Substitutions in a minibinder against LpoB

The target is the bacterial penicillin-binding protein activator LpoB.

Target sequence: MLNHPKTFLLAGISLLLAGCSGSVSPTEFANPQFDFGFVERVAVIPFENLTRDQNAGRRASRIMATELLASGALDVVEAGEVQAALAKRPGATYGRIAIPSKEDVLTLGQELNVQALILGTVAQSETLRSGRVGIPVVTIDARMVETETGTTVWAATHTEKGSSFSAKVLGTSGTPISETTRLCVRQLLKSLVE

Starting binder sequence: MELRELTEEERRKERKDYREMQRQAFEELDRAKAEGASEEEQEEMFAEAFRRFAEKYGPHPNSDKKEEAFMRSFRRWRRRQ

The predicted pose of the binder on its target:
Amino acid sequence: MLNHPKTFLLAGISLLLAGCSGSVSPTEFANPQFDFGFVERVAVIPFENLTRDQNAGRRASRIMATELLASGALDVVEAGEVQAALAKRPGATYGRIAIPSKEDVLTLGQELNVQALILGTVAQSETLRSGRVGIPVVTIDARMVETETGTTVWAATHTEKGSSFSAKVLGTSGTPISETTRLCVRQLLKSLVE
Amino acid sequence: MELRELTEEERRKERKDYREMQRQAFEELDRAKAEGASEEEQEEMFAEAFRRFAEKYGPHPNSDKKEEAFMRSFRRWRRRQ
Repeated sequence: MLNHPKTFLLAGISLLLAGCSGSVSPTEFANPQFDFGFVERVAVIPFENLTRDQNAGRRASRIMATELLASGALDVVEAGEVQAALAKRPGATYGRIAIPSKEDVLTLGQELNVQALILGTVAQSETLRSGRVGIPVVTIDARMVETETGTTVWAATHTEKGSSFSAKVLGTSGTPISETTRLCVRQLLKSLVE
Repeated sequence: MELRELTEEERRKERKDYREMQRQAFEELDRAKAEGASEEEQEEMFAEAFRRFAEKYGPHPNSDKKEEAFMRSFRRWRRRQ
């Protein structure tokens, strides 16, 4: 490698290309055939929580609903109305909605008057120790399922780490888990509402 | 300004026409890219397709949101290139 200076010269300009260092983008899918402009109203279904942070699911769901409303792209059903509709389902245990059946999606779509559902899972929500500071880390999987056919039309996965650099340099605590969750949700939503 | 809402029948027809316009717009976009169109030319072609479609239905509630969503689909397509 070091013995090929001509090839290395082309690769050696990479110091300035370090400015291309990865802001990590979400892994995402969006159905190119789906007419997203006809999704006017959505319901956020409470997120599944796979973490030891007992509040992670509720926190992520609430933030998702708020960020969707703030985007101005979609109307969002009130959480209480979602809860009431979920309570009517046969065998309704709140935490059992992983991938709803086509019939469940269609029924909820009609009952809530929404064109799509937002589903999600919090796969990581914790504060990692790095020396004398904590580093909040949040991983969320989210998807949109349209209610006419039960098809997933958008999905995204993202991991957000709170500011560890600022905490170490300034001696302040890192970004709270709630702020890290909000930033994670904002990154997820870029491909849906930006 | 007061905007007229589309009837349910008009809305179904609008959605069908939108889907066809979208399909055609992506075909034109793929062709233009293959022929060497710049990113700016690609974006303008895609936006023009929506403007032609929108003339059929006039302004109505959520017209602007439909346009925004249509242009988001261009940005998604671009990211996959």

Every structure and outcome described here is a computed prediction, and none comes from an experiment.

1. Is the binder predicted to bind the target better with K65→R? Binder K65, in helix 3, only grazes target G72, A73 and D75. Result: No, far worse, and the starting design remains the parent sequence. The mutant has no reliable modelled position on the target. Arginine keeps the positive charge in a larger, flatter end group, and the light contacts of the lysine do not explain so large a loss.

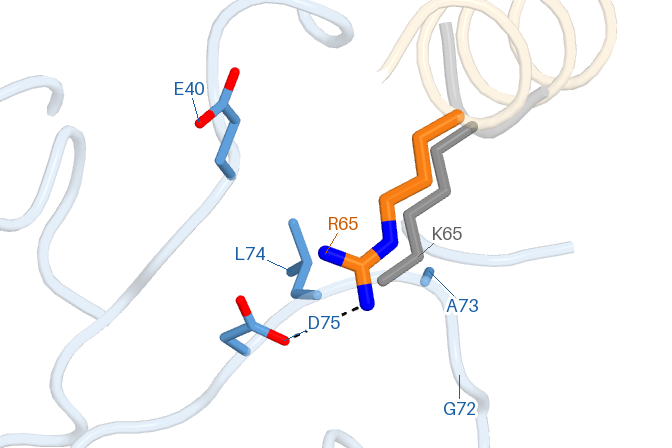
Binder K65→R near target G72, A73 and D75, with the old side chain in gray, the new one in orange and target residues in blue. Only one of the repeated predictions is pictured each time, with dashes for its possible hydrogen bonds; the text follows the consensus of the predictions, so the two can differ.

2. True or false: S73→D strengthens predicted binding to the target. Binder S73, in helix 3, makes no consistent contact with LpoB. Result: True, predicted binding improves greatly, and this mutant becomes the parent sequence. The new aspartate just brushes target F36, too little to explain the gain. Its negative charge may help steady the nearby arginines of helix 3, though that is only an inference.

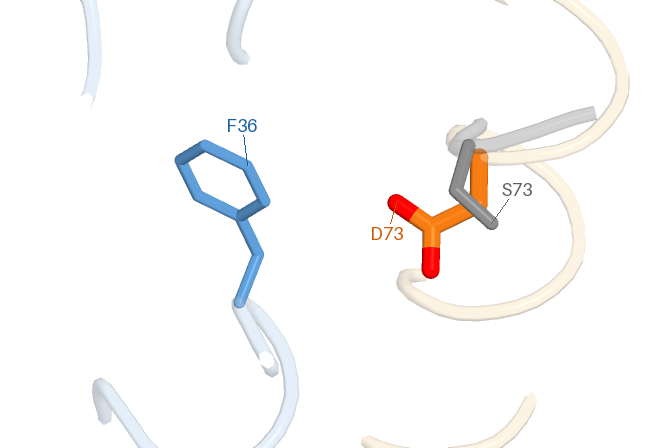
Binder S73→D beside target F36.

3. Does R76→G reduce predicted binding to the target? Binder R76, in helix 3, rests against target F36 and hydrogen-bonds to the backbone of target S191. Result: Yes, it reduces it sharply, so the parent sequence is kept. No dependable arrangement of the complex emerges. Glycine has no side chain to make either contact, and its flexibility probably weakens the helix as well.

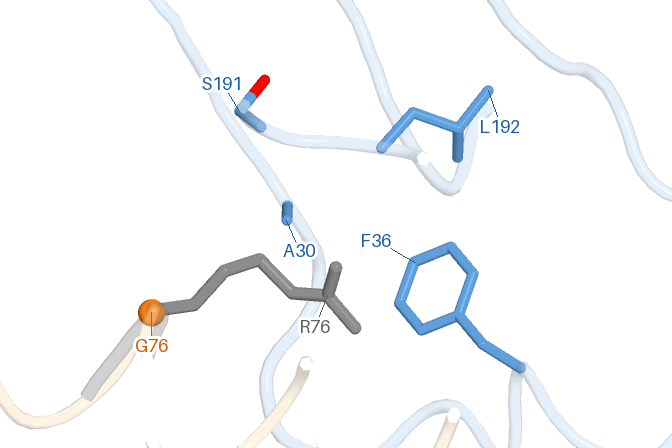
Binder R76→G, overlaid on the parent's pose, with target A30, F36, S191 and L192.

4. Is the binder expected to bind better with K66→Y? Binder K66, in helix 3, lies against target G37 and F38. Result: No, far worse, and K66 stays. The mutant cannot be placed on LpoB with any certainty. A slender, flexible lysine may fit against this target helix where a rigid ring cannot, and tyrosine also gives up a positive charge near an acidic part of the target.

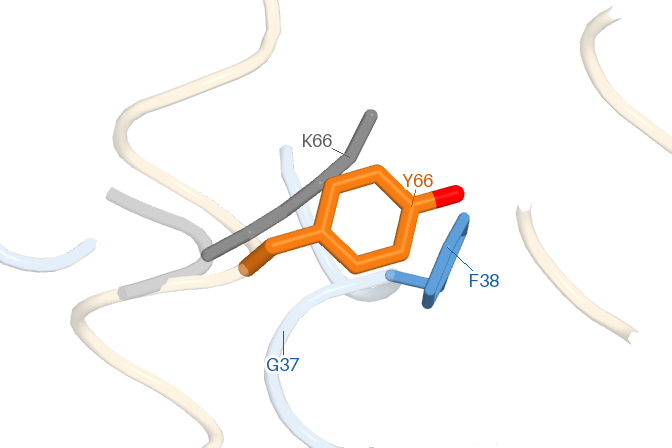
Binder K66→Y, overlaid on the parent's pose, with target G37 and F38.

5. True or false: E14→D strengthens modelled binding. Binder E14, in helix 1, leans on target F38. Result: False; modelled binding gets much weaker, and the substitution is dropped. Where the mutant would sit is unclear. Aspartate has the same charge but is one methylene shorter and less suited to a helix, so lost reach or a less stable helix 1 could be responsible.

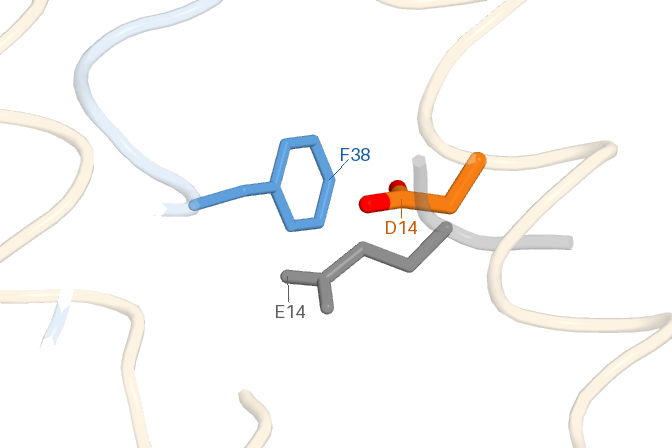
Binder E14→D beside target F38.

6. Does R72→Q reduce computed binding? Binder R72, in helix 3, hydrogen-bonds to the backbone of target L192 and lies along target V193 and E194. Result: Yes, it reduces it greatly, and the parent sequence keeps R72. The prediction settles on no clear complex. These target residues sit at the C-terminal end of a helix, where free backbone carbonyls and an acidic side chain should welcome a positive charge. The shorter, neutral glutamine is probably a poor replacement.

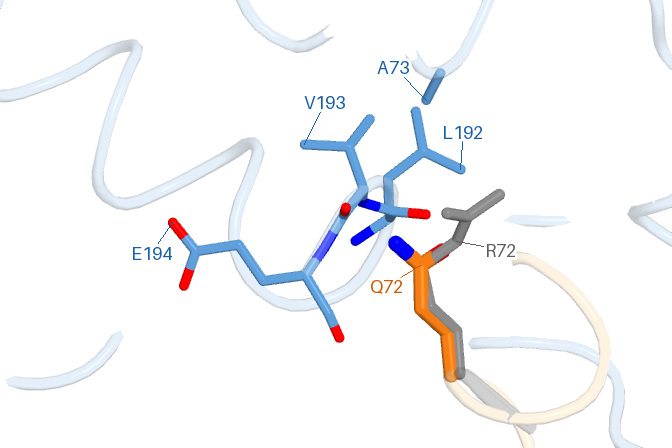
Binder R72→Q, overlaid on the parent's pose, with target L192, V193 and E194.

7. Is the binder predicted to bind better with R15→I + Q22→Y + K66→F? In helix 1, binder R15 touches target D35 and F38 and forms salt bridges with target D35 and E148, while binder Q22 hydrogen-bonds to the backbone of target F34. Binder K66 rests on target G37 and F38. Result: No, far worse, and none of the three is kept. The mutant lacks a trustworthy binding position. Losing two positive charges against an acidic surface is a likely cause, but the effects of the substitutions cannot be separated.

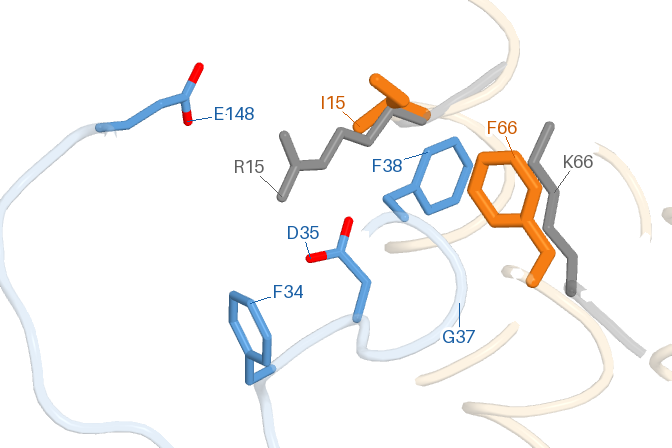
Binder R15→I + K66→F, overlaid on the parent's pose, with target D35, G37, F38 and E148.

8. True or false: K16→L + Q22→H + K65→R strengthens predicted binding. Binder K16, in helix 1, has no lasting target contact, and binder Q22 hydrogen-bonds to the backbone of target F34. In the current parent sequence, binder K65 hydrogen-bonds to the backbone of target G72 and forms a salt bridge with target D75. Result: True, predicted binding improves, and all three substitutions enter the parent sequence. Binder L16 grazes target F38, and binder H22 rests on target D35. Binder R65 keeps both of the lysine's interactions and also lies against target A73 and L74. The binder shifts on the target: its R15 trades target D35 for a salt bridge with target E40, while its E14 leaves target F38 and approaches the like charge of that same E40. Because K65→R alone does badly in mutant 1, its value seems to depend on the surrounding sequence, and no single substitution can take the credit.

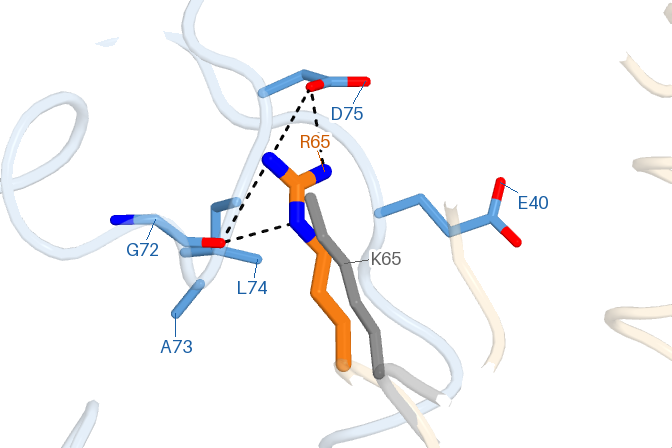
Binder K65→R with target E40, G72, A73, L74 and D75.

9. Does E8→K + E43→S + A69→R reduce modelled binding? Binder E8, in helix 1, is in faint contact with target N113, and binder E43, in helix 2, has no regular partner on the target. Binder A69, in helix 3, skims target F36 and G37. Result: Yes, it reduces it severely, and the parent sequence stands. No convincing interface is found. One possibility is that arginine is too large for the space over target F36 and G37, although the other two substitutions may contribute.

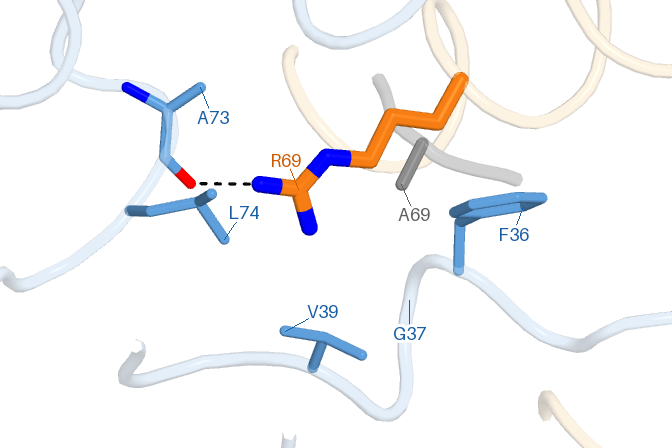
Binder A69→R with target F36, G37, V39, A73 and L74.

10. Is the binder expected to bind better with R11→I + R15→F + R19→W? All three positions are in helix 1. Binder R11 just reaches target E40, while binder R15 contacts target F38, E40 and Q115 and forms a salt bridge with that E40. Binder R19 lies against target D35 and F38 and pairs its charge with target D35 and E148. Result: No, far worse, so the arginines stay. The mutant's placement is uncertain. Hydrophobic side chains might seem to suit target F38, but that ring is flanked by acids. Arginine probably serves both needs, with a hydrocarbon stem for the ring and a charged tip for the carboxylates.

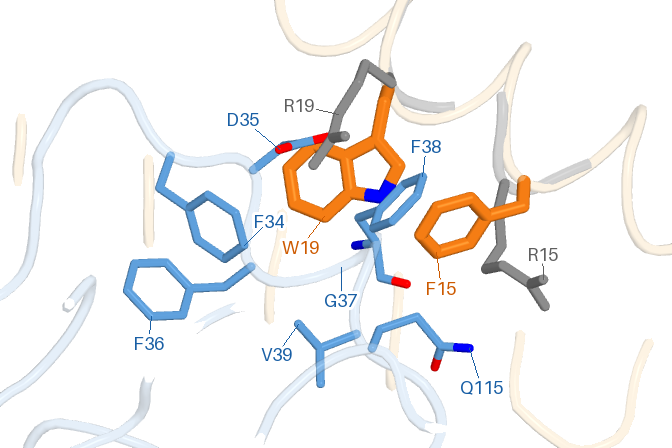
Binder R15→F + R19→W, overlaid on the parent's pose, with target D35, F38, Q115 and neighbors.

11. True or false: R15→Q + L16→Y + R65→I strengthens computed binding. Binder R15 bridges to target E40 and touches target F38 and Q115, and binder L16 brushes target F38. Binder R65 spans the target loop from G72 to D75, with a backbone hydrogen bond at one end and a salt bridge at the other. Result: False; computed binding gets much weaker, and the mutant is set aside. It yields no well-defined complex. Neither glutamine nor isoleucine can form a salt bridge, which may explain the loss, though the added bulk of tyrosine could also matter.

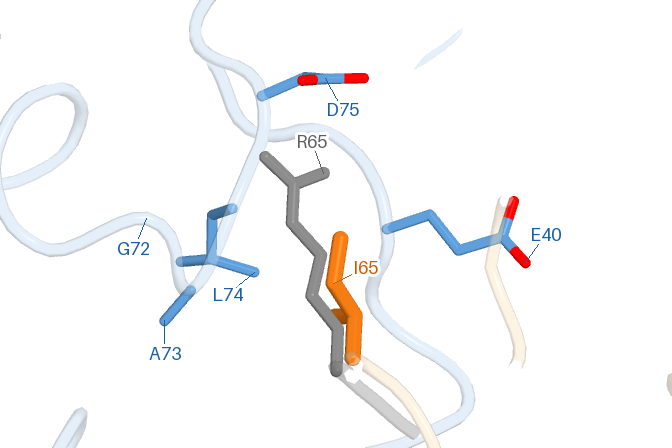
Binder R65→I with target G72, A73, L74 and D75.

12. Does R15→E + Y18→F + R72→Q reduce predicted binding? Binder R15 pairs with target E40, and binder Y18, in helix 1, covers target G37 and F38. Binder R72 hydrogen-bonds to the backbone of target L192 and V193 and lies along target V193 and E194. Result: Yes, it reduces it greatly, and the parent sequence is unchanged. No binding position can be assigned reliably. R72→Q is already damaging alone in mutant 6, and a glutamate at binder position 15 would probably add repulsion from target E40. The effect of Y18→F cannot be read from this mutant.

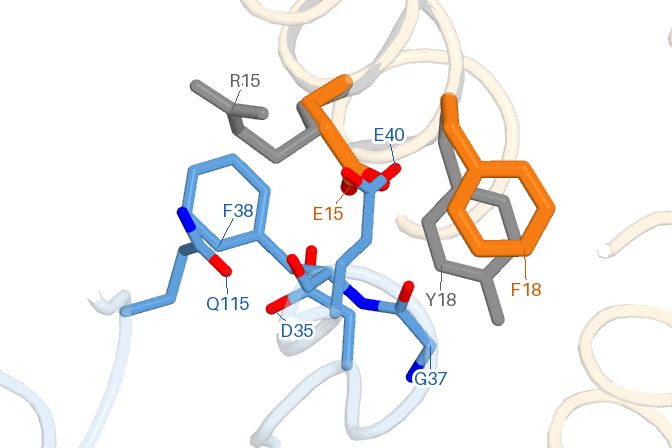
Binder R15→E + Y18→F, overlaid on the parent's pose, with target G37, F38, E40 and Q115.

13. Is the binder predicted to bind better with Y18→F + R65→P + K66→Q? Binder Y18 sits on target G37 and F38, and binder R65 holds the target loop from G72 to D75. Binder K66 now hydrogen-bonds to the backbone of target G37 and forms a salt bridge with target E40. Result: No, far worse, and nothing is carried forward. The modelled complex is too uncertain to show new contacts. Two neighboring salt-bridge partners disappear, and proline may distort helix 3, so there are several plausible causes.

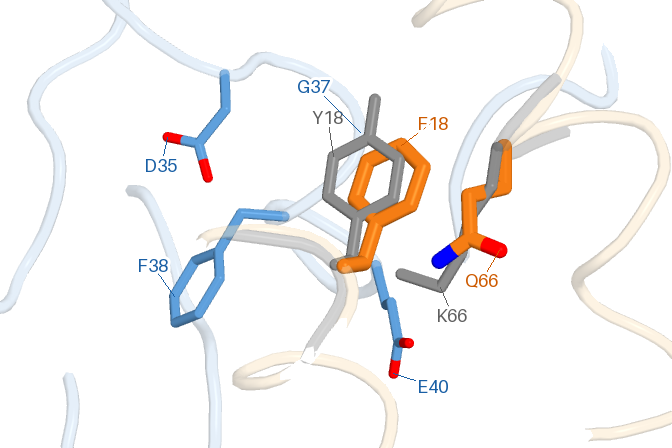
Binder Y18→F + K66→Q, overlaid on the parent's pose, with target D35, G37, F38 and E40.

14. True or false: Y18→F + R52→K + D73→S strengthens modelled binding. Binder Y18 lies on target G37 and F38, while binder R52, in helix 2, makes no persistent target contact. Binder D73 now rests against target F36 and hydrogen-bonds to its backbone. Result: False; modelled binding is essentially unchanged, and the parent sequence is retained. Binder F18 keeps the ring's contacts and adds target D35, suggesting that the hydroxyl is dispensable. Binder K52 still has no steady partner, and binder S73 lightly touches target P32, F34 and F36. Elsewhere, binder A69 settles onto target F36, and binder R80 loses its hydrogen bond to the backbone of target A30. Given the large gain in mutant 2, the aspartate either matters less in this background or its loss is offset by the other substitutions.

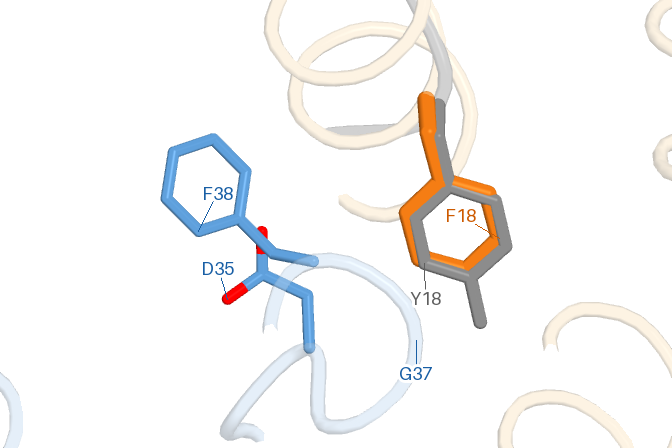
Binder Y18→F with target D35, G37 and F38.

15. Does R15→F + K66→R + R80→S reduce computed binding? Binder R15 and K66 both form salt bridges with target E40. Binder K66 also hydrogen-bonds to the backbone of target G37, as binder R80, late in helix 3, does to that of target A30. Result: Yes, it reduces it sharply, and the substitutions are discarded. The mutant finds no dependable position on LpoB. Lost charge at binder position 15 would fit the other mutants that replace this arginine, but none changes it alone, and the two substitutions in helix 3 may share the blame.

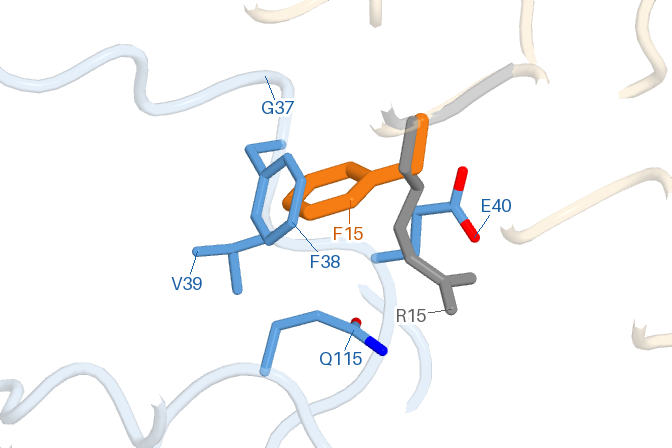
Binder R15→F, overlaid on the parent's pose, with target F38, E40 and Q115.

The best design overall is mutant 8, which differs from the start by K16→L + Q22→H + K65→R + S73→D. It is predicted to bind far better than the starting design, and its interface is modelled with confidence.

Final binder sequence: MELRELTEEERRKERLDYREMHRQAFEELDRAKAEGASEEEQEEMFAEAFRRFAEKYGPHPNSDRKEEAFMRDFRRWRRRQ

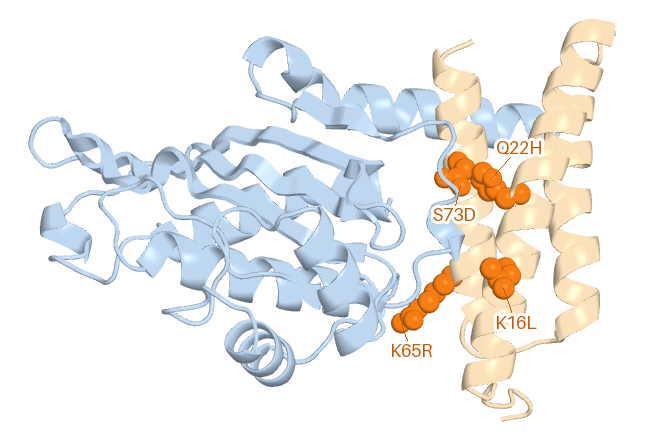
The whole final complex, with the target in pale blue, the binder in pale orange and the side chains that differ from the start as orange spheres.

Against LpoB, the predictions favor long, positively charged side chains on binder helices 1 and 3, arranged around target F36 and F38 and the nearby acids. On helix 1, they favor arginines at 15 and 19, which lie against target F38 while reaching target E40, D35 and E148, although these positions are changed only in combinations. Binder position 18 suits an aromatic ring over target G37 and F38, apparently either tyrosine or phenylalanine. Glutamate is favored over aspartate at binder position 14, at least before the shift in pose.

On helix 3, single substitutions support binder K66 beside target G37 and E40, binder R72 at the target helix end around L192 and V193, and binder R76 against target F36 and the backbone of target S191. Aspartate at binder position 73 helps greatly in the starting background but may be replaceable later. Binder R65 along the target loop from G72 to D75 is favored only in the company of binder L16 and H22.

The predictions argue against replacing the interface arginines and lysines with hydrophobic, neutral or acidic residues, against glycine or proline at the contact positions of helix 3, and, more tentatively, against a bulky residue at binder position 69. Even substitutions that preserve charge can carry a large predicted cost, so side-chain length and shape deserve as much attention as charge.